Mutations in a minibinder against a carboxymuconolactone decarboxylase family protein

The target is a carboxymuconolactone decarboxylase family protein from Alphaproteobacteria.

Target sequence: MARLPYLDQKDLSPENQDLLERPINLNRVLVNSPNCRRAGLHLAHFIRYESRLDARIKELAIMAVGYITRAPYEWSHHVILAKDFGVSDEDIAELINFLEGRAHKLDELAELAAIAAREMTLELAMSDATFNALHQRLNKEEMVDLTVTIAHYNAMVRVLATLQVDIEDNYLPGLDKFPLPA

Starting binder sequence: MSESVEELLKKAEEAKKQARENPSAGSPREVEKVYKALKKYNDENGGVLKEVVESLYWLPALYAI

This is the structural model for those sequences.
């Protein structure tokens, strides 16, 4: 049960109604502060569409954050969105295998991105080894974009958890397909 | 062969409707492609699609979570 009200477009001034053109529960809660939501959309737009870092690598890092933090809203939405960003069901299964310490078939860059996400989530910062291995494959701009992406989604899972945002029914099948452990 | 402007405008309207009415089914990468194509046409043709392009700008970002 969300700790703040879910708003609809009619609750917003006309200049902010565009913020609910896609009325998922996260958007409906965040528009209790429309200026904050709009400010966040600038970074979200950059991460998804302007960053030169490969979309699949970003999405795997994002999903690793959601999995490690046991964030069911984030996980359920990204399981459904994943294919649009180049992450197959096989990739998701292999990411889970890696994060659970099982044998996996992730390519080297995907594995390193998952390790970076885990280290930043659990230990605040990437280790020197992880940073250096990534930087051998990614340029300075891509390293910033990966780091900021992982940090941003750590913020988002904390927002979701704190505001207790409810998963929409349409997203529950993603949790059935790829369950989060307790 | 690139899509016509008329086909892109139809896709833009479908994307807006889908985002409002069935948000879990949308393809943000497709919305972003339509946005970029319409923006390119707009920039090359004196801003004739300014309002459509502006209405689409945030739509792909609203899929970000």
């Amino acid at each position: 049960m969300a700790r703040l009200p879910y708003l609809d477009q009619k609750d917003l001034s006309p200049e902010n109604q565009d913020l609910l053109e896609r009325p998922i529960n996260l958007n409906r809660v965040l528009v209790n502060s429309p200026n904050c939501r709009r400010a966040g959309l600038h970074l979200a737009h950059f991460i998804r569409y302007e960053s030169r870092l490969d979309a699949r690598i970003k999405e795997l890092a994002i999903m690793a954050v959601g999995y490690i933090t046991r964030a069911p809203y984030e996980w359920s939405h990204h399981v459904i969105l994943a294919k649009d960003f180049g992450v197959s069901d096989e990739d998701i299964a292999e990411l889970i295998n890696f994060l659970e310490g099982r044998a996996h078939k992730l390519d080297e860059l995907a594995e390193l991105a998952a390790i970076a996400a885990r280290e930043m989530t659990l230990e605040l910062a990437m280790s020197d080894a992880t940073f250096n291995a990534l930087h051998q494959r990614l340029n300075k701009e891509e390293m910033v974009d990966l780091t900021v992406t992982i940090a941003h989604y750590n913020a988002m899972v904390r927002v979701l958890a704190t505001l207790q945002v409810d998963i929409e029914d349409n997203y529950l099948p993603g949790l059935d397909k790829f369950p989060l452990p307790a | 062969m690139s899509e016509s402007v008329e086909e892109l405008l139809k896709k833009a309207e479908e994307a807006k409707k889908q985002a409002r009415e069935n948000p879990s089914a949308g393809s943000p990468r497709e919305v972003e492609k339509v946005y970029k194509a319409l923006k390119k046409y707009n920039d090359e043709n004196g801003g004739v699609l300014k309002e459509v392009v502006e209405s689409l700008y945030w739509l792909p970002a609203l899929y970000a979570i």

All structures and binding effects described here are computed predictions, not measurements.

The first mutant is A19K+P23D. The binder's A19, in helix 1, rests against target R22, while its loop residue P23 touches target R22 and I24 and forms a backbone hydrogen bond to R22. When the pair is introduced into the starting design, predicted binding declines sharply. The mutant has no reliable pose. Two nonpolar residues have become charged, which may disturb the fit to this target loop, but their effects cannot be separated.

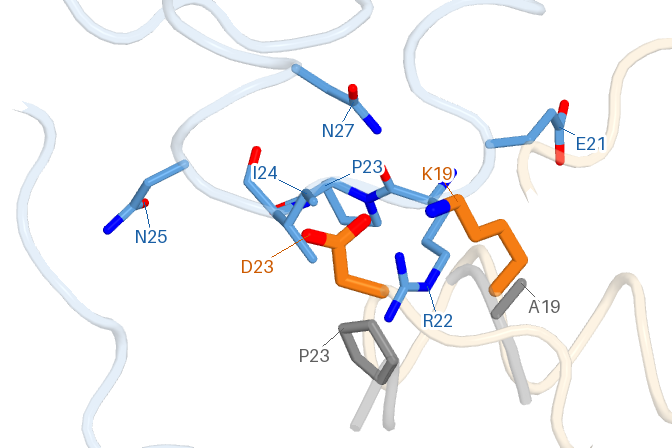
A19K+P23D laid onto the starting pose near target E21, R22 and I24, with old side chains gray, new ones orange and target residues blue. The close-ups each come from a single predicted structure, whose polar contacts are dashed; a bond that most other predictions lack is treated as absent in the text.

E32Y alters a helix 2 glutamate that lies against target Y49. Predicted affinity improves, and this mutant becomes the parent, the best design so far and the base for further mutations. The tyrosine contacts target H45, Y49 and E50 and hydrogen-bonds to E50, while binder Y57 gains a hydrogen bond to target H42. A neutral ring with a hydroxyl probably suits this patch better than a negative charge near E50.

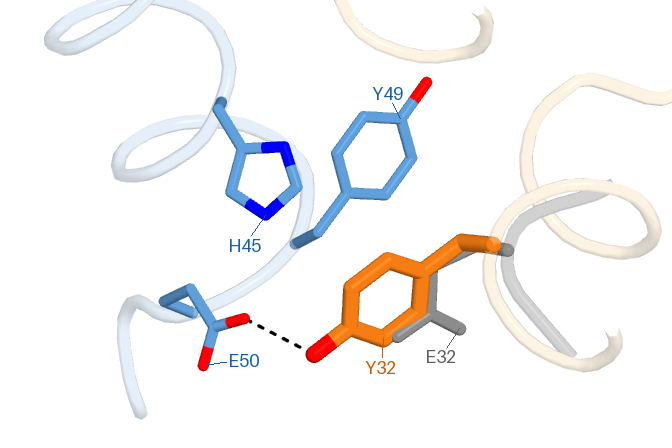
E32Y beside target H45, Y49 and E50.

A25G+I65V combines two loop mutations. Binder A25 has no lasting contact, whereas the terminal I65 touches target L26, H77, H78 and L81 and makes backbone hydrogen bonds to H78 and Y153. In this variant, predicted recognition of the target is improved over the parent, and both mutations are kept. G25 also stays clear of the target. V65 retains target L26, H77 and the H78 bond, and its other neighbours are now Y73 and E74. The smaller side chain may seat better, although this mutant alone cannot apportion the credit.

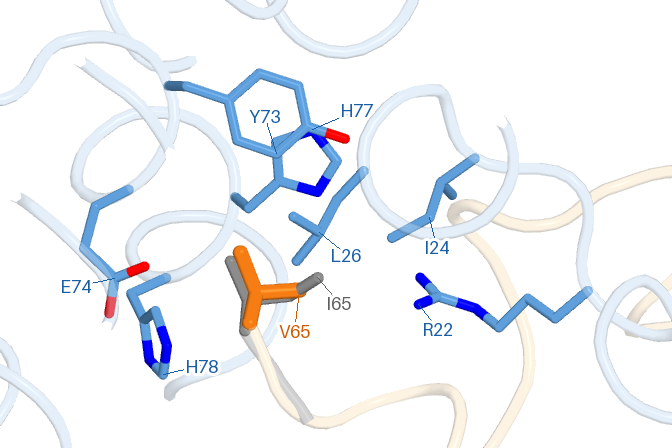
I65V among target L26, Y73, E74, H77 and H78.

A61L enlarges a helix 3 alanine that sits against target L41 and H45. With it in place, the binder is predicted to underperform the parent by a wide margin. The leucine additionally reaches target A44 and Y49, but binder Y32 loses its packing against target H45 and E50. The extra bulk seems to disrupt the neighbouring contacts.

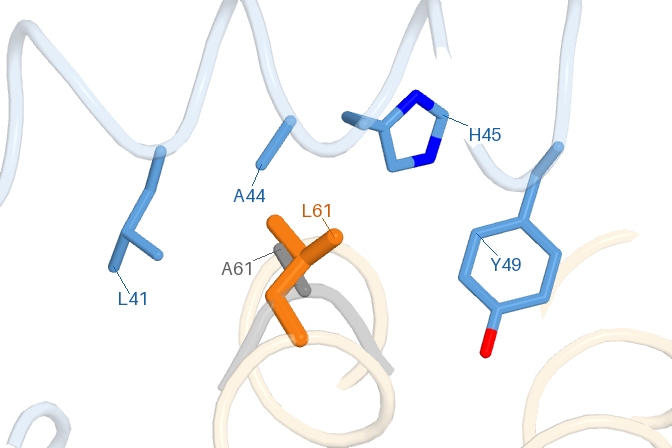
A61L beside target L41, A44, H45 and Y49.

L62V shortens the next residue, which touches target L19, R22 and L41 and makes backbone hydrogen bonds to R22 and N27. When it is introduced, modelled binding declines. Valine keeps all of these except L41, suggesting that leucine's length is needed to span the two target leucines.

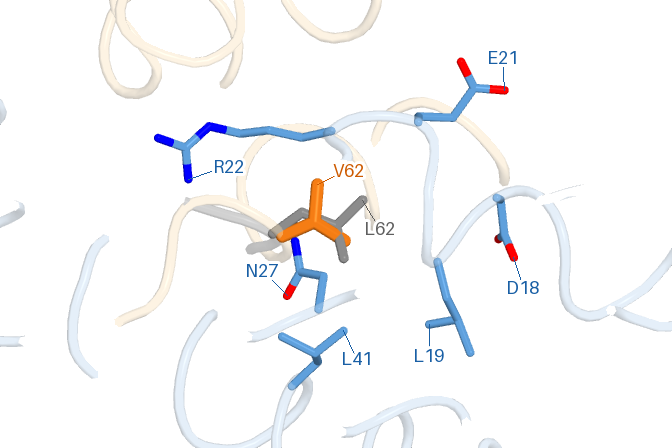
L62V near target L19, R22, N27 and L41.

S24L replaces a loop serine that hydrogen-bonds to target N170 and touches Y171. Predicted affinity is reduced. Leucine contacts target I80, N170 and Y171 but cannot make the hydrogen bond, and binder L62 loses its backbone bond to target R22. The added nonpolar contact apparently fails to compensate.

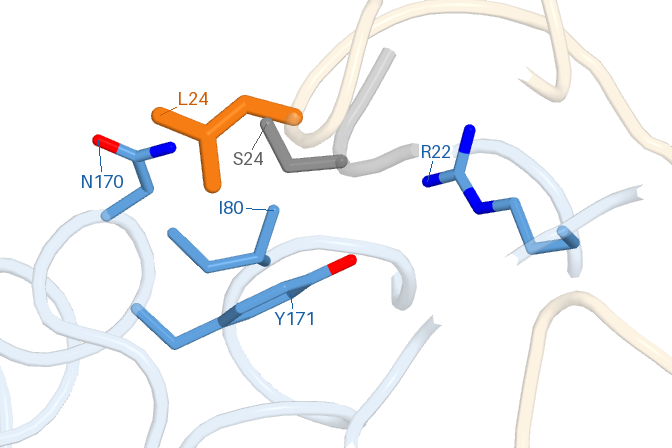
S24L near target I80, N170 and Y171.

R20H+L62Y changes the leucine spanning target L19 and L41, together with a helix 1 arginine that has a salt bridge and a backbone hydrogen bond to target E21. Computed recognition is poorer than in the parent. H20 still hydrogen-bonds to the E21 backbone but forms no salt bridge. Y62 keeps the leucine's contacts, adds target D18 and E21, and hydrogen-bonds to D18. Either the lost charge pair or the larger ring could be responsible.

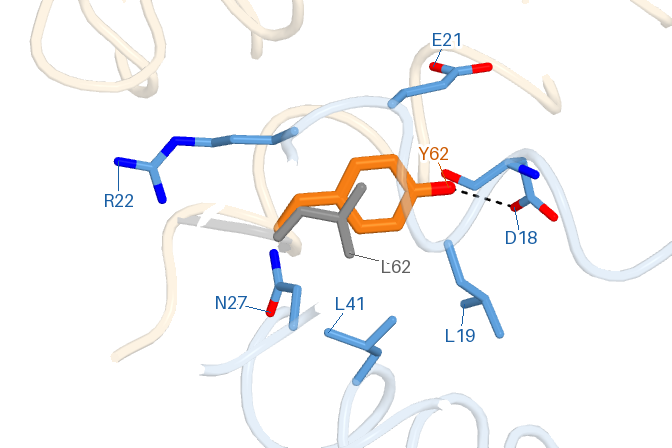
L62Y near target D18, L19, E21, R22 and L41.

V65I restores the original terminal residue in place of a valine that touches target L26, Y73, E74 and H77. The binder is expected to underperform the parent. Isoleucine adds packing against target H78 and a backbone bond to Y153, so lost contacts do not explain the result. Because G25 remains, the comparison does show that valine itself is favored here.

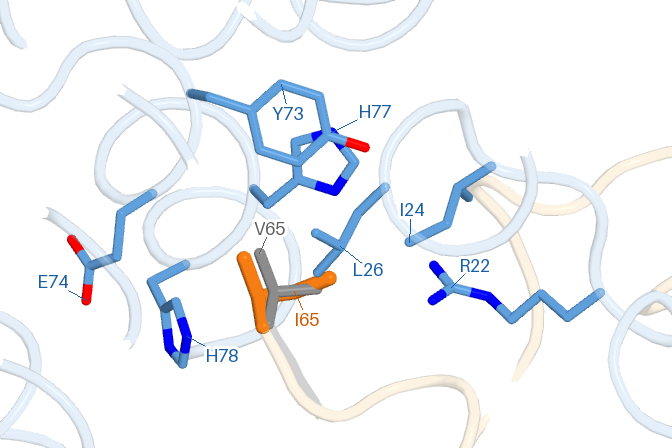
V65I among target L26, Y73, E74, H77 and H78.

P23S+Y32F alters the binder's P23, which touches target P23 and bonds through its backbone to target R22, and its Y32, which lies on target H45, Y49 and E50. When both are introduced, predicted binding falls steeply. Serine keeps only the backbone bond, phenylalanine loses E50, and binder Y57 leaves target H42. A looser loop and the missing hydroxyl are both plausible causes.

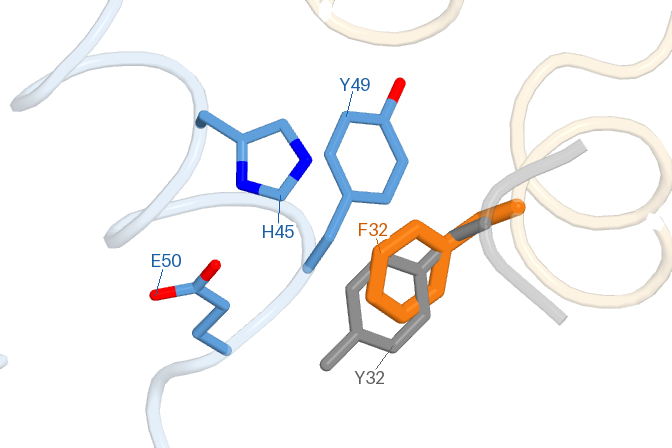
Y32F beside target H45, Y49 and E50.

Y63A removes a helix 3 ring that rests on target R22. Computed affinity is reduced. Alanine still touches R22, but binder P28 loses its packing with target D84 and F85, and binder A61 with target L41. The ring may help hold the binder in position across the site.

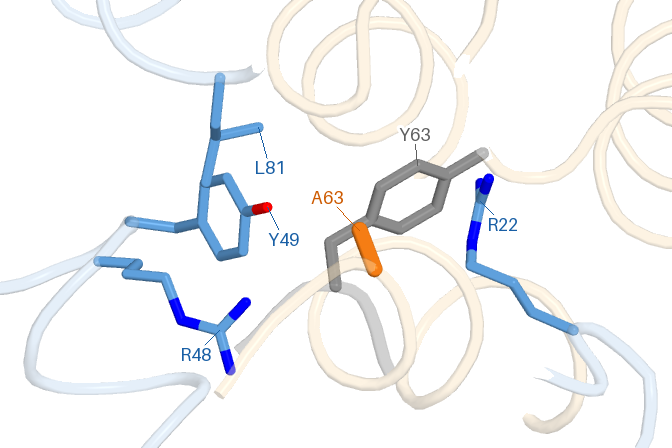
Y63A with target R22, R48, Y49 and L81.

S24P returns to the serine that bonds to target N170 and touches Y171. Predicted recognition is about equal to that of the parent, and the serine is retained. Like leucine, proline contacts target I80, N170 and Y171 without the serine's hydrogen bond. Here, however, the binder's P23 gains a backbone bond to N170 while losing one to target R22, a rearrangement that may make up the difference.

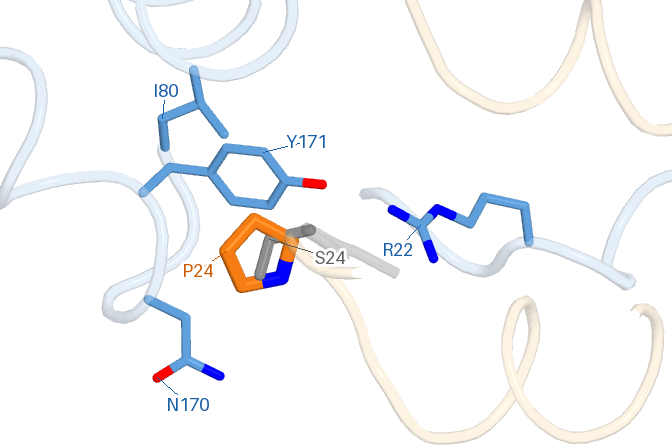
S24P near target R22, I80, N170 and Y171.

V65Y puts a ring in place of the valine lodged among target L26, Y73, E74 and H77, with its backbone bonded to H78. The binder is predicted to underperform the parent. Tyrosine keeps only L26, turning to target I24, Y153 and M156 and bonding through its backbone to H152. It is probably too large for the valine's niche.

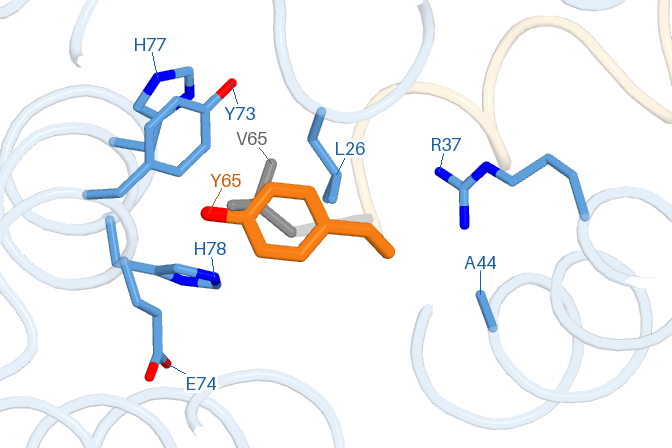
V65Y with target L26, Y73, E74, H77 and H78.

P60A changes a helix 3 proline that touches target Y49 and makes a backbone hydrogen bond to it. When it is introduced, predicted binding improves, and the mutant becomes the parent. Alanine makes the same contacts, and binder R20 regains a hydrogen bond to target Q9. The local contacts do not explain the gain, but removing a proline may let the helix adopt a more favorable shape.

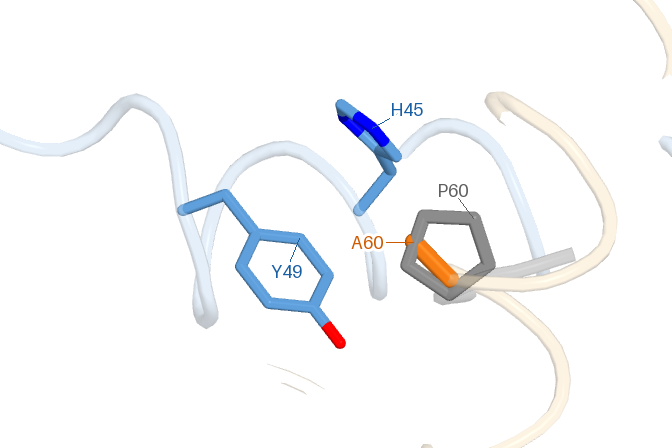
P60A beside target H45 and Y49.

Y32F+V65A trims two residues: Y32, which touches target H45, Y49 and E50 and hydrogen-bonds to E50, and V65, which in this parent touches target Y73 and H77. Modelled affinity is reduced. Phenylalanine again loses E50, and alanine retains only the backbone bond to target H78. Each gives up contacts, so neither can be blamed alone.

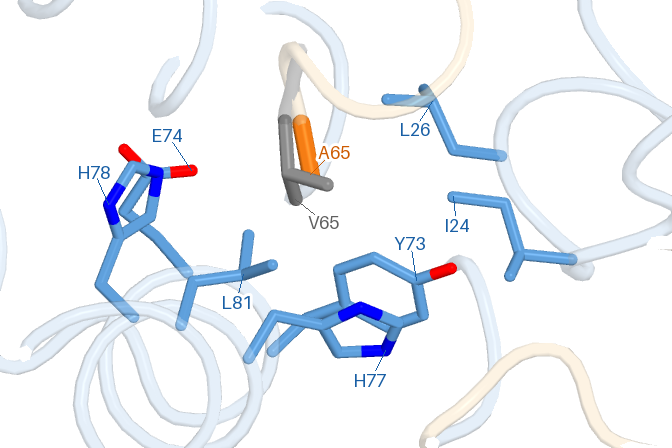
V65A with target L26, Y73, H77 and H78.

Y32W, as a single mutation, replaces the same tyrosine on target H45, Y49 and E50. Predicted recognition is poorer than in the parent. Tryptophan touches only Y49 and makes no hydrogen bond to E50. Aromatic character therefore seems insufficient without tyrosine's shape and hydroxyl.

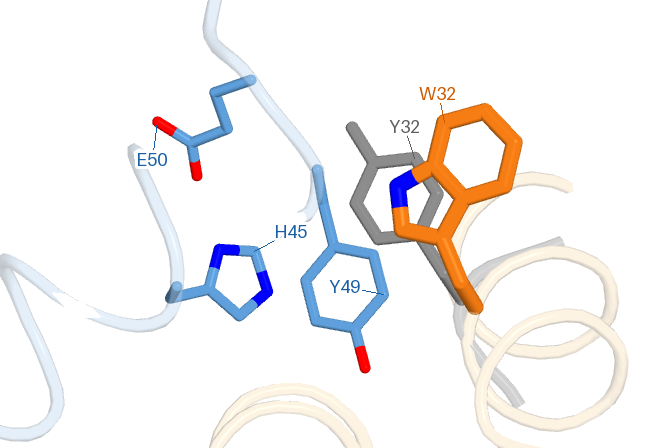
Y32W beside target H45, Y49 and E50.

A61N places a polar side chain where alanine meets target L41 and H45. The binder is expected to fall far short of the parent. Asparagine keeps only L41, and binder Y57 loses target H42 and H45. Since leucine is also very costly here, limited space is a likelier explanation than polarity alone.

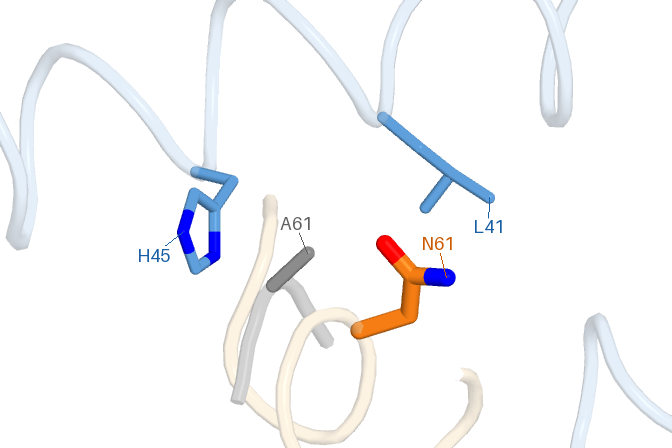
A61N beside target L41 and H45.

K16L changes a helix 1 lysine that only grazes target E21. When it is introduced, predicted binding holds roughly steady, and the parent is unchanged. Leucine rests against E21, but this contact appears too peripheral to matter.

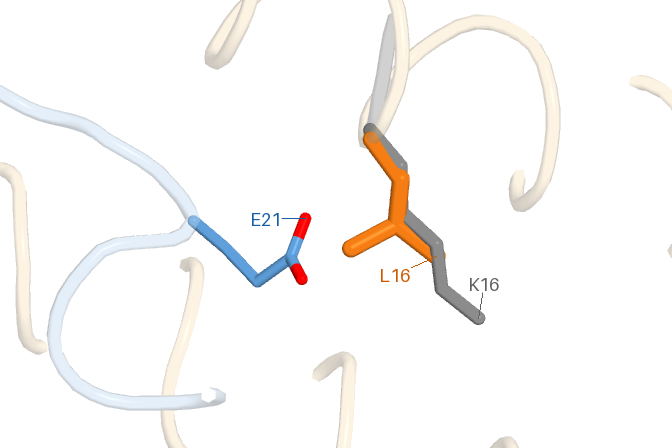
K16L beside target E21.

The best design overall carries A25G+E32Y+P60A+I65V. It has a confidently modelled interface and is predicted to bind far better than the starting design.

Final binder sequence: MSESVEELLKKAEEAKKQARENPSGGSPREVYKVYKALKKYNDENGGVLKEVVESLYWLAALYAV

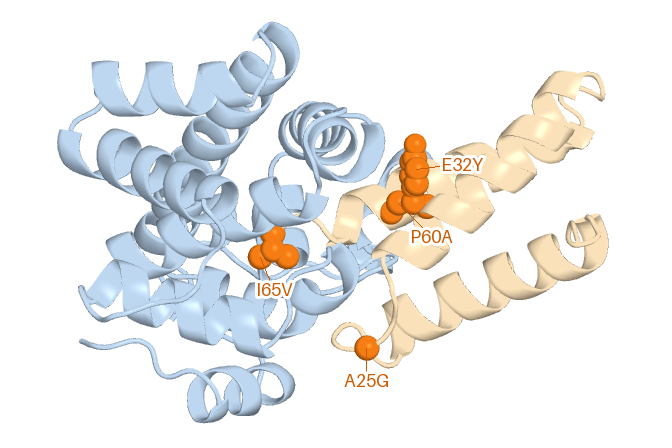
The final complex, with the target pale blue, the binder pale orange and the side chains that differ from the start as orange spheres.

Against this target, the predictions favor side chains of closely matched size. On the binder, position 32 is best as tyrosine, covering target H45 and Y49 and bonding to E50. Helix 3 does best with alanine at 60 and 61, leucine at 62 to span target L19 and L41, and tyrosine at 63 against target R22. Valine suits position 65, beside target Y73 and H77, and serine or proline suits position 24, near target N170. Binder P28 against target L81 and F85, S27 and R29 at target D84, and Y57 and W58 around target H42 also carry the interface, although none is mutated here. Binder A19, R20 and P23 are prudent to keep, on evidence from double mutants only. The changes to avoid are added bulk at 61 above all, larger residues at 65, tryptophan at 32, leucine at 24, and shortening at 62 or 63, even when the new side chain offers more contacts.